# Designing a nanobody against a BFN domain-containing protein

The target was a BFN domain-containing protein from a Planctomycetota bacterium, possibly a single domain of it: MSRTLAHVTKLVQVDGHSHQLLHISEVDGERTLEVMIERNALIAIRSALVGEKNTRPITSDLCTSIIHGLNGTVHETEIHHFDNGTYFAELRLSDSSGKAISIDCRPSDAIAVCLQVNAPIYISETVWDKV

The starting binder was a 119-residue nanobody: QVQLVESGGGLVQAGGSLRLSCAASGSMAGVVLAGWYRQAPGKQRELVAAIRSDGSTDYADSVKGRFTISRDNAKNTVYLQMNSLKPGDTAVYYCNLLKQEGSEWNVYWGQGTQVTVSS

The two are predicted to dock like this:
């Protein structure tokens, strides 16, 4: 189905609050999603954007290590659904035999993983139509 | 708002050199990471090189020893020196910046410059 390539364009840190903002914008367009995310998710996405090594692996580092340790490959994520204030994403990967696997994810977790491995981020037109 | 404009791409023979420039329309103050990515036709965009505000760098394995990233904050410019070019280096090269602006972390991308390496 119809979808557009997107990338992270802004993180907004809100001191004293648990909820932070993530901006995801079209690569070849002007549309932007604003997604409320938790502070730990903001930290993970920022770390992936900077490419900075933490002293200890955080959860998204562990996820990537597990996938690679099982000889899996991360292919992409797509934010494909928005319902009742919640965005739904799939993290799409393959196992060691090349079998396709789709995992339901929060957008923030899927994005952190994809940024670490430089995998593309997509937003469906269905989601764009609701924002 | 920062605009990025890449230049220095072109056609070069294998074994040759090119220097890419990425001119930022604004101050490099607050830029915590600058990077060069590339995308060959039909492939995913990949990180080529990155340089942090403390001067530390990262390189893709395929370019280590051949490419050098640098930044000149006085000129608001990021460079990629590409030596010993191979046909496999053919791609559109994009620069990006991650800039901390108060409580915001903003990501800026250029439009890209074509590098073509002939055998």
């Amino acid at each position: 189905m119809s979808r557009t390539l997107a990338h992270v364009t802004k993180l907004v840190q809100v001191d004293g609050h648990s909820h932070q903002l993530l901006h995801i914008s079209e690569v070849d367009g002007e549309r932007t999603l604003e997604v409320m995310i938790e502070r730990n998710a903001l930290i993970a996405i920022r770390s992936a954007l900077v490419g900075e090594k933490n002293t200890r692996p955080i959860t998204s580092d562990l996820c990537t290590s597990i996938i690679h340790g099982l000889n899996g490959t991360v292919h992409e994520t797509e934010i494909h659904h928005f319902d009742n204030g919640t965005y739904f994403a799939e993290l799409r990967l393959s196992d060691s035999s090349g079998k396709a696997i789709s995992i339901d994810c929060r957008p923030s977790d899927a994005i952190a993983v994809c940024l670490q491995v430089n995998a593309p981020i997509y937003i469906s037109e269905t989601v764009w139509d609701k924002v | 708002q920062v605009q990025l404009v890449e230049s220095g791409g072109g056609l070069v023979q294998a074994g040759g050199s090119l220097r890419l420039s990425c001119a930022a329309s604004g101050s490099m103050a607050g830029v915590v990471l600058a990077g060069w990515y590339r995308q060959a036709p039909g492939k995913q965009r990949e990180l080529v090189a990155a340089i942090r505000s403390d001067g530390s760098t990262d390189y893709a394995d395929s370019v280590k020893g051949r490419f050098t990233i640098s930044r000149d904050n006085a000129k608001n410019t990021v460079y990629l020196q590409m030596n010993s070019l191979k046909p496999g280096d053919t791609a559109v090269y994009y620069c990006n910046l991650l800039k901390q602006e108060g409580s915001e972390w903003n990501v800026y991308w250029g439009q890209g410059t074509q590098v073509t390496v002939s055998s």

Numbering runs sequentially along each chain and follows no antibody scheme. All structures were generated computationally, and the effects on binding were predicted from them, not measured.

The site included a target strand, H7 to V12, followed by Q13, and a helical patch of R46, L49 and V50, followed by G51. The binder's CDR3 paired with the strand through backbone hydrogen bonds, all three CDRs met the helical patch, and the framework reached target H7, H75 and P120. Each mutant was built on the template, meaning the best design so far.

## 1. V32W

Binder V32, in CDR1, only grazed target V50. After V32W, the binder showed a predicted gain in affinity and became the template.

W32 lay against target R46 and V50, and binder W105 gained contact with target Q13. The larger ring probably bridged a gap that valine had left open.

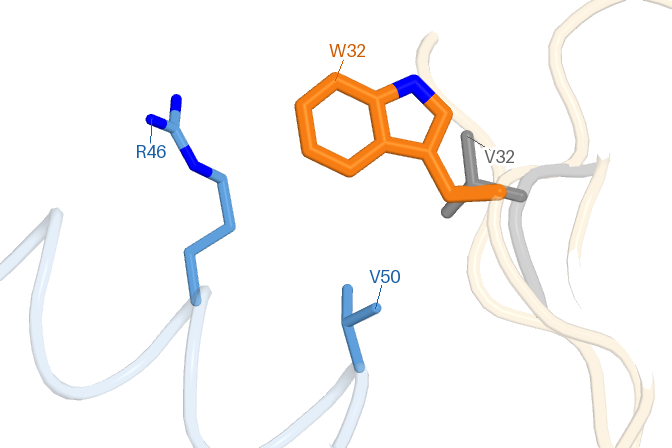
V32W beside target R46 and V50, with the old side chain in gray, the new one in orange and target residues in blue. Throughout, dashed lines are the polar contacts of just the one model drawn; the text goes by what most predictions agree on, which may be fewer bonds.

## 2. R52G

Let's talk about R52G. This CDR2 arginine hydrogen-bonded to the backbone of target V50 and G51 and rested against V50. Its replacement badly hurt predicted binding.

The mutant could not be placed reliably on the target. Arginine suits the exposed carbonyls at a helix end, so glycine probably removed an anchor.

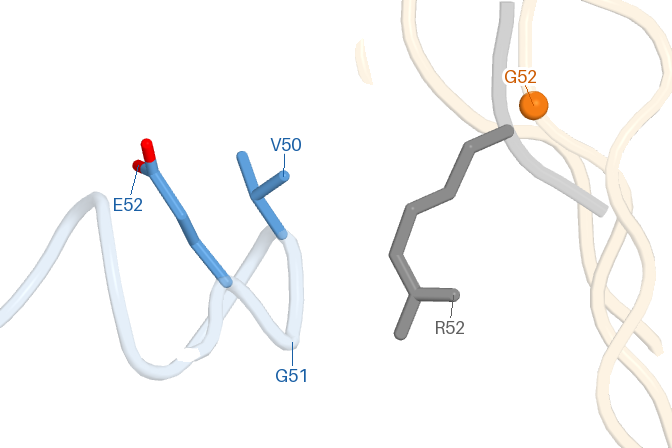
R52G near target V50, G51 and E52.

## 3. L33A, S103R and W105L

Binder L33 touched target V50, and S103 shared a backbone hydrogen bond with target Q13. Binder W105 paired with the backbone of target L11 and contacted L11, Q13 and R46. This variant was expected to bind far more weakly than the template.

Both backbone bonds survived, A33 still met V50, and binder E46 and L47 gained contacts with target N118. However, L105 no longer reached Q13. Shrinking two hydrophobic side chains may have buried less surface, though no single mutation could be blamed.

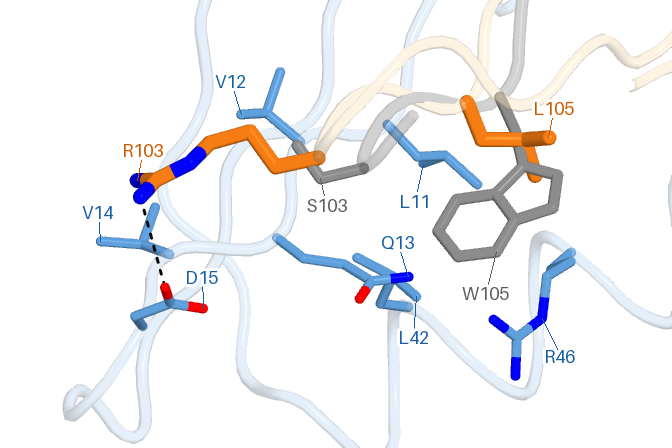
W105L and S103R with target L11, Q13, D15 and R46.

## 4. S103R

Binder S103 held target Q13 through its backbone alone. With S103R in place, the target was predicted to be engaged about as well as by the template, which was kept.

R103 retained that bond and added a salt bridge to target D15. Surface ion pairs often barely repay the cost of shedding water, which may explain the tie.

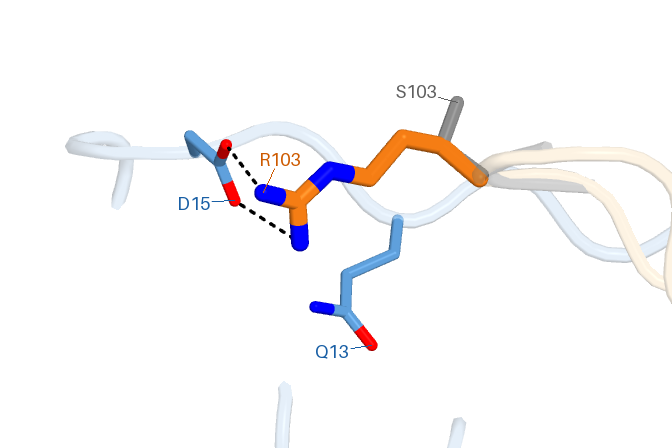
S103R beside target Q13 and D15.

## 5. W105D

Binder W105 lay against target L11, Q13 and R46. Compared with the template, W105D was predicted to reduce affinity sharply.

No dependable binding geometry emerged. Aspartate could in principle pair with target R46, but this surface seemed to need a broad, largely nonpolar side chain.

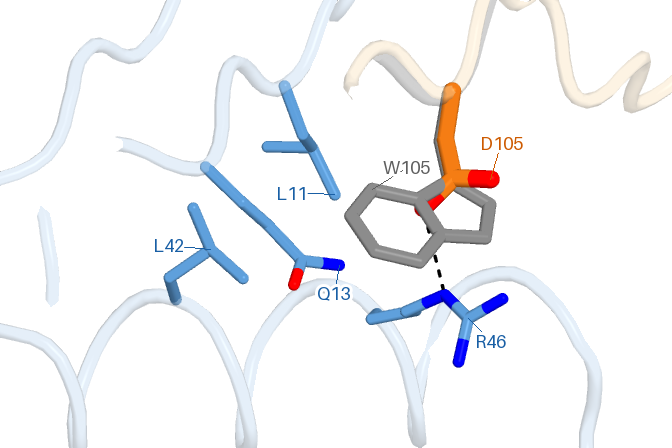
W105D among target L11, Q13, L42 and R46.

## 6. S103R, W105L and V107I

Binder S103, W105 and V107 formed backbone bonds with target Q13, L11 and T9, respectively. After these three mutations, the binder showed a large predicted loss in affinity relative to the template.

All three bonds persisted and I107 added contact with target V8, but L105 again fell short of Q13. Since S103R alone was neutral, suspicion fell on W105L, V107I or both.

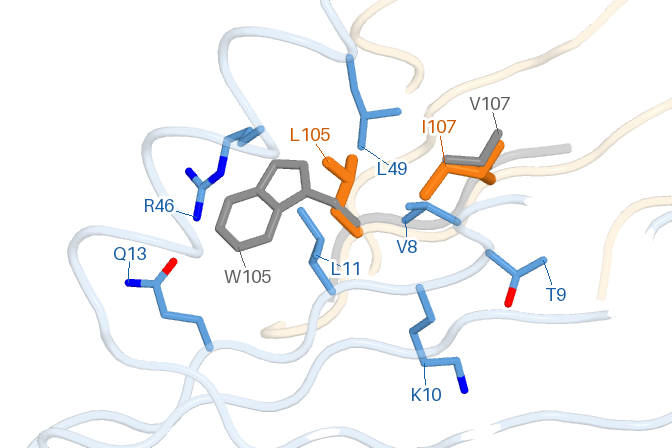
W105L and V107I with target V8, T9, L11, Q13 and R46.

## 7. L33Y, W105Y and V107Y

Let's talk about L33Y, W105Y and V107Y together. Binder L33 touched target V50, W105 covered target L11, Q13 and R46, and V107 touched target T9. The three tyrosines severely hurt predicted binding.

The modelled complex was too uncertain to interpret. A bulky ring at 107 might have crowded the paired strands, but its effect was not isolated.

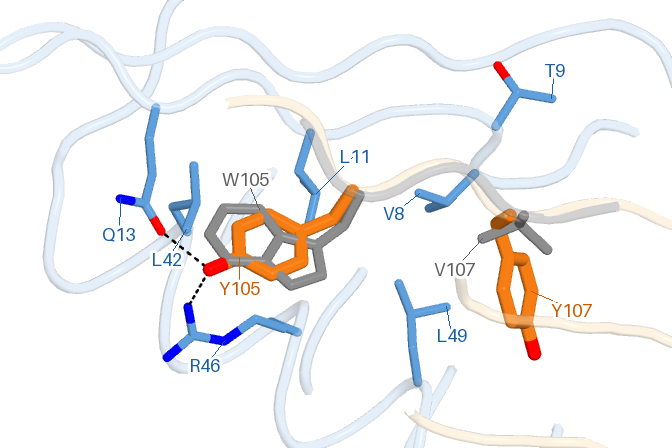
W105Y and V107Y near target T9, L11, R46 and L49.

## 8. L33W, L98V and S103T

Binder L33 touched target V50, L98 touched target L49 and V50, and S103 paired with target Q13. This variant was expected to bind more strongly than the template and replaced it, carrying V32W along.

W33 covered target G51 as well as V50, while V98 and T103 kept their predecessors' contacts. Binder Q44 regained a bond to the target H75 backbone seen in the starting design, and W32 lost contact with target R46. Broader coverage of the helix end was a plausible reason, but the gain belonged to the three mutations together.

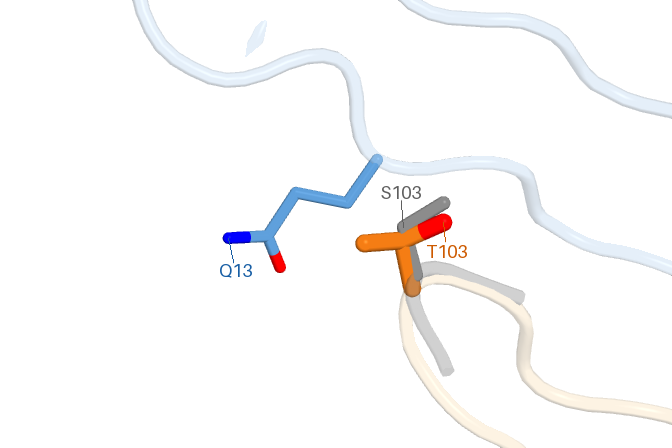
S103T beside target Q13.

## 9. N106G

Binder N106 hydrogen-bonded to target K10. With N106G in place, the target was predicted to be engaged less well than by the template.

G106 lost that bond and only brushed target T9. Glycine's flexibility may also have loosened the CDR3 strand.

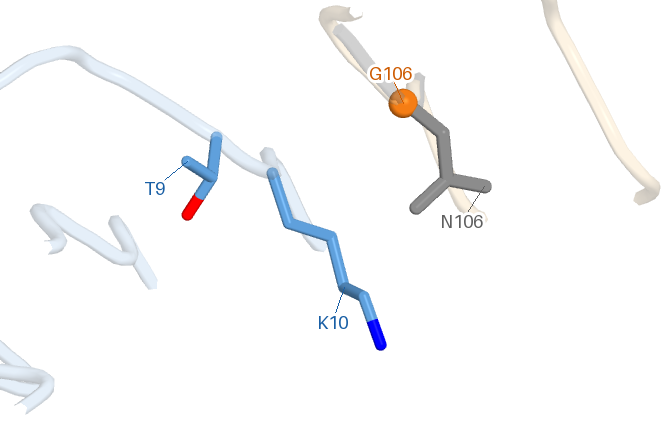
N106G beside target T9 and K10.

## 10. T103Q

Binder T103 paired with the backbone of target Q13. T103Q was predicted to roughly preserve affinity, and the template stayed unchanged.

Q103 kept the bond, although binder E104 lost contact with target V12. As with S103R, a contact made through the backbone seemed tolerant of different side chains.

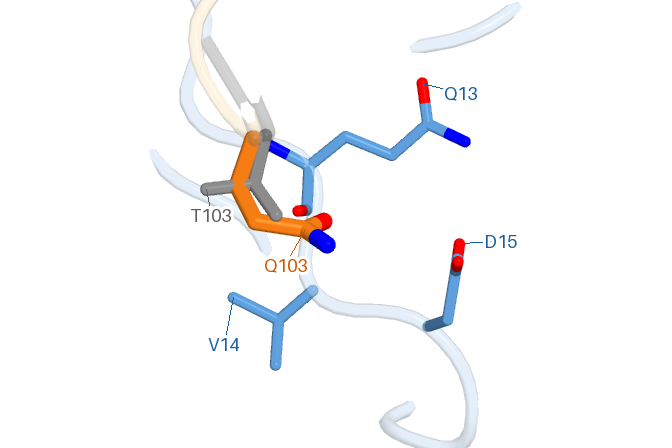
T103Q near target Q13, V14 and D15.

## 11. R52Y, T103I and V107I

Binder R52 bonded to the backbone of target V50 and G51, T103 paired with target Q13, and V107 nestled against target V8, T9 and L49. After these mutations, predicted affinity fell far below the template's.

Y52 touched V50 and G51 without hydrogen-bonding, while I103 and I107 added contacts with target V12 and K10, respectively. Binder W33 lost target G51, and Q44 lost its bond to target H75. The extra packing apparently could not make up for the missing hydrogen bonds.

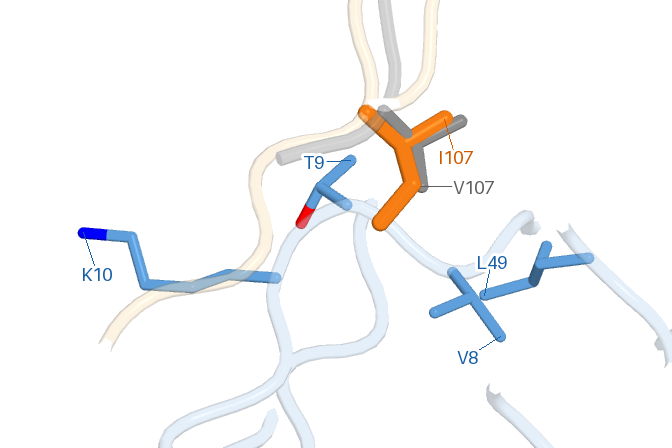
V107I among target V8, T9, K10 and L49.

## 12. V98A, N106E and V107M

Let's talk about V98A, N106E and V107M. Binder V98 touched target L49 and V50, N106 bonded to target K10, and V107 touched target V8, T9 and L49. The combination greatly hurt predicted binding.

No trustworthy arrangement of the complex was found. Both valines had met L49, so shrinking one and lengthening the other may have spoiled their joint fit.

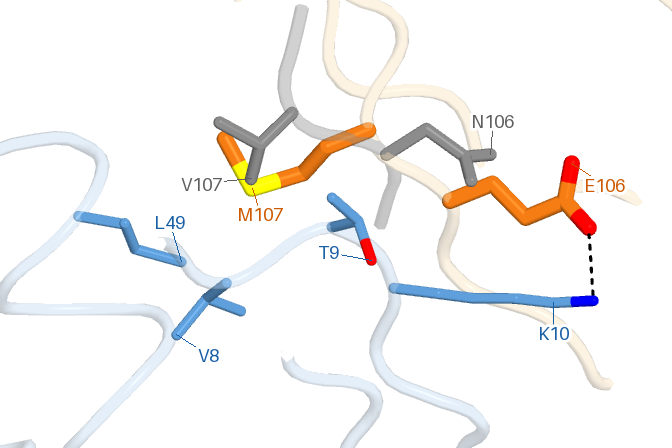
V107M and N106E with target V8, T9, K10 and L49.

## 13. R52G, V98F and E104A

Binder R52 and V98 held the target's helix end, while E104 touched target V12 and formed a salt bridge with K10. This variant was expected to bind far more weakly than the template.

Its position on the target was uncertain. R52G had been very damaging alone and could have sufficed here, so little could be inferred about the other two mutations.

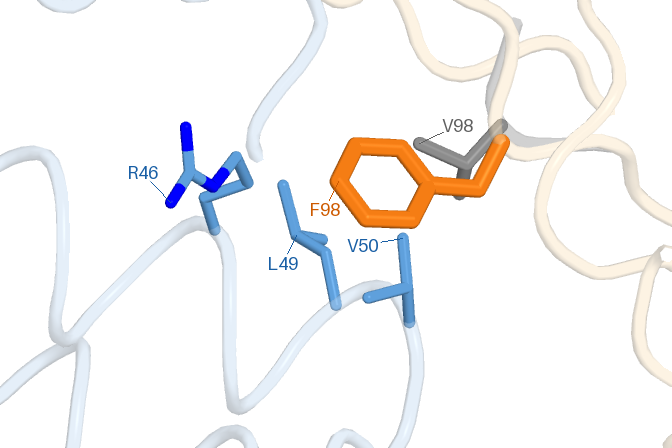
V98F near target R46, L49 and V50, with the mutant laid onto the template's pose.

## 14. V107L

Binder V107 sat against target V8, T9 and L49 and paired with the T9 backbone. With V107L in place, predicted engagement of the target was far worse than with the template.

L107 kept all these contacts, and only binder V98's contact with target L49 disappeared, which hardly explained so large a drop. Valine's compact shape and preference for strands may both have mattered.

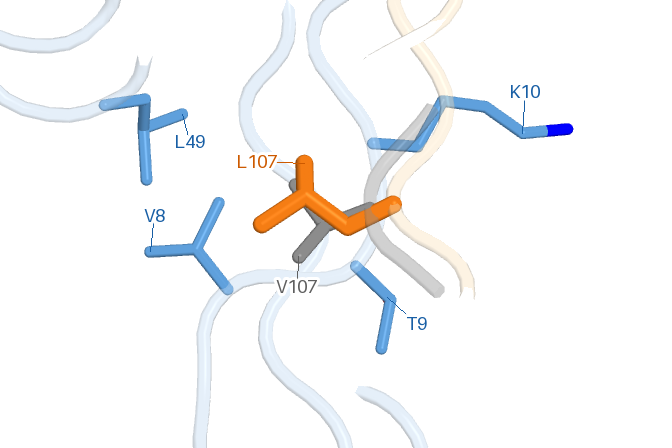
V107L among target V8, T9, K10 and L49.

## 15. V98E, E104S and N106S

Binder V98 touched target L49 and V50, while E104 and N106 both held target K10. Compared with the template, these mutations were predicted to reduce affinity greatly.

The mutant had no reliable placement. Putting a charge against a hydrophobic patch and shortening both partners of K10 were each plausible causes.

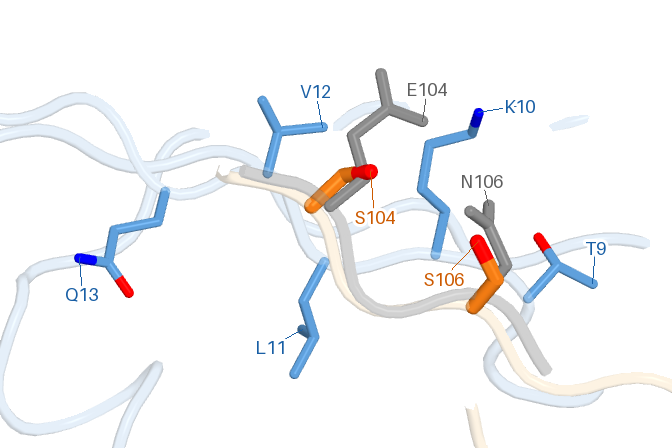
E104S and N106S along target T9 to Q13, with the mutant laid onto the template's pose.

## 16. R52Y

Binder R52 hydrogen-bonded to the backbone of target V50 and G51. After R52Y alone, the binder showed a large predicted loss in affinity relative to the template.

Y52 rested on both residues but bonded to neither, and binder Q44 lost its bond to target H75. Since both glycine and tyrosine fared poorly, arginine's hydrogen bonds probably mattered more than its bulk.

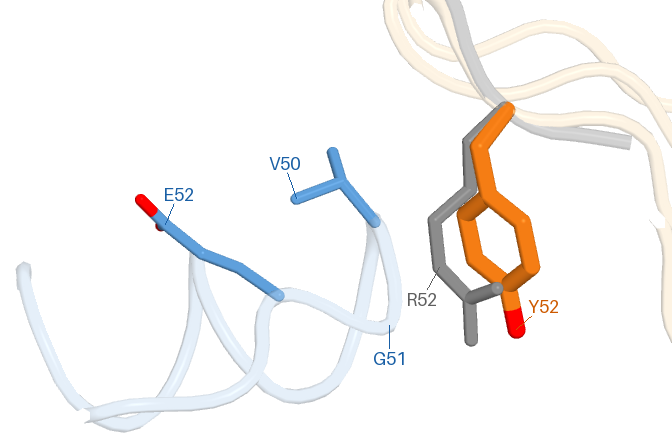
R52Y near target V50, G51 and E52.

## 17. T103Y, N106Y and V107T

Let's talk about T103Y, N106Y and V107T. Binder T103 paired with target Q13, N106 bonded to target K10, and V107 touched target V8, T9 and L49. Together the mutations hurt predicted binding.

Y103 lay against target V12 and Q13, and Y106 touched K10 without a hydrogen bond. T107 kept its strand pairing and L49 contact but traded packing against V8 and T9 for a bond to the V8 backbone. Binder Q44 lost target P120. The missing K10 bond or the added polarity at 107 may have outweighed the new contacts.

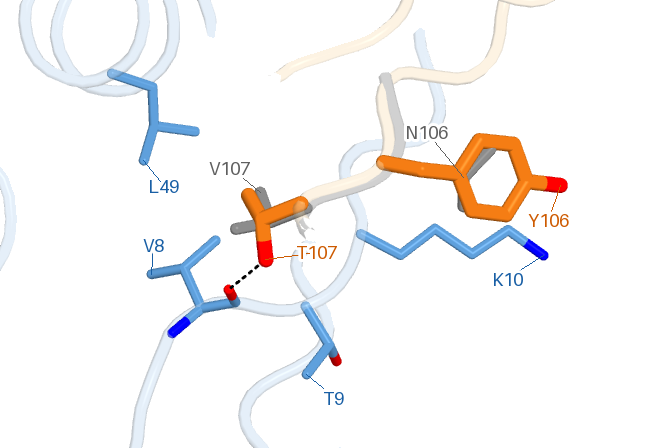
V107T and N106Y with target V8, T9, K10 and L49.

## 18. N106R

Binder N106 bonded to target K10, which also formed a salt bridge with binder E104. The N106R variant was expected to bind far more weakly than the template.

R106 brought a positive charge against K10, and the E104 salt bridge disappeared. Repulsion and the lost ion pair probably acted together.

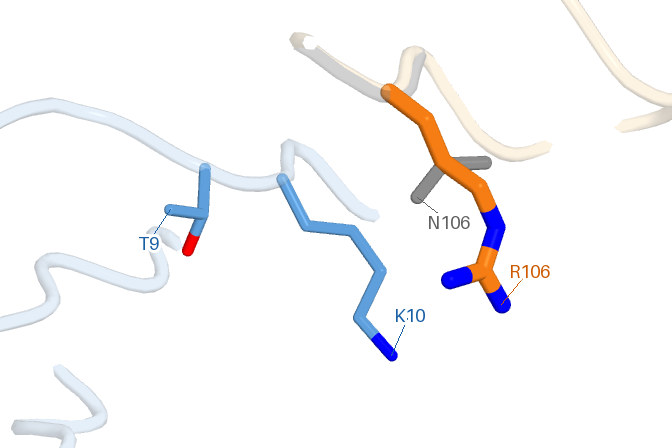
N106R beside target T9 and K10.

## The final design and what the target wants

The best design was mutant 8, which carried V32W, L33W, L98V and S103T: QVQLVESGGGLVQAGGSLRLSCAASGSMAGVWWAGWYRQAPGKQRELVAAIRSDGSTDYADSVKGRFTISRDNAKNTVYLQMNSLKPGDTAVYYCNLVKQEGTEWNVYWGQGTQVTVSS

It was predicted to bind far better than the starting nanobody, and its interface was modelled with confidence.

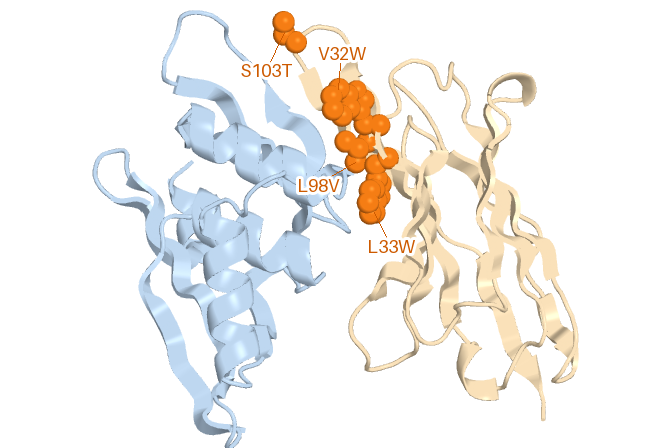
The final complex, with the target in pale blue, the binder in pale orange and side chains that differ from the start as orange spheres.

At the target's helix end, the predictions favored broad hydrophobic cover of L49, V50 and G51. This came from tryptophan at binder position 32 and from tryptophan at 33 with valine at 98, a pair introduced only in combination. They also favored arginine at binder position 52 to hydrogen-bond to the backbone there.

Along the target's strand, they favored a backbone-paired CDR3 with tryptophan at 105 and compact valine at 107. Target K10 was best served by neutral asparagine at 106 alongside glutamate at 104, although E104 was never mutated alone. Position 103 tolerated several polar side chains.

The predictions argued against removing binder R52 or W105, enlarging V107, or placing glycine or a positive charge at 106. Added contacts elsewhere did not rescue mutants that disturbed these positions.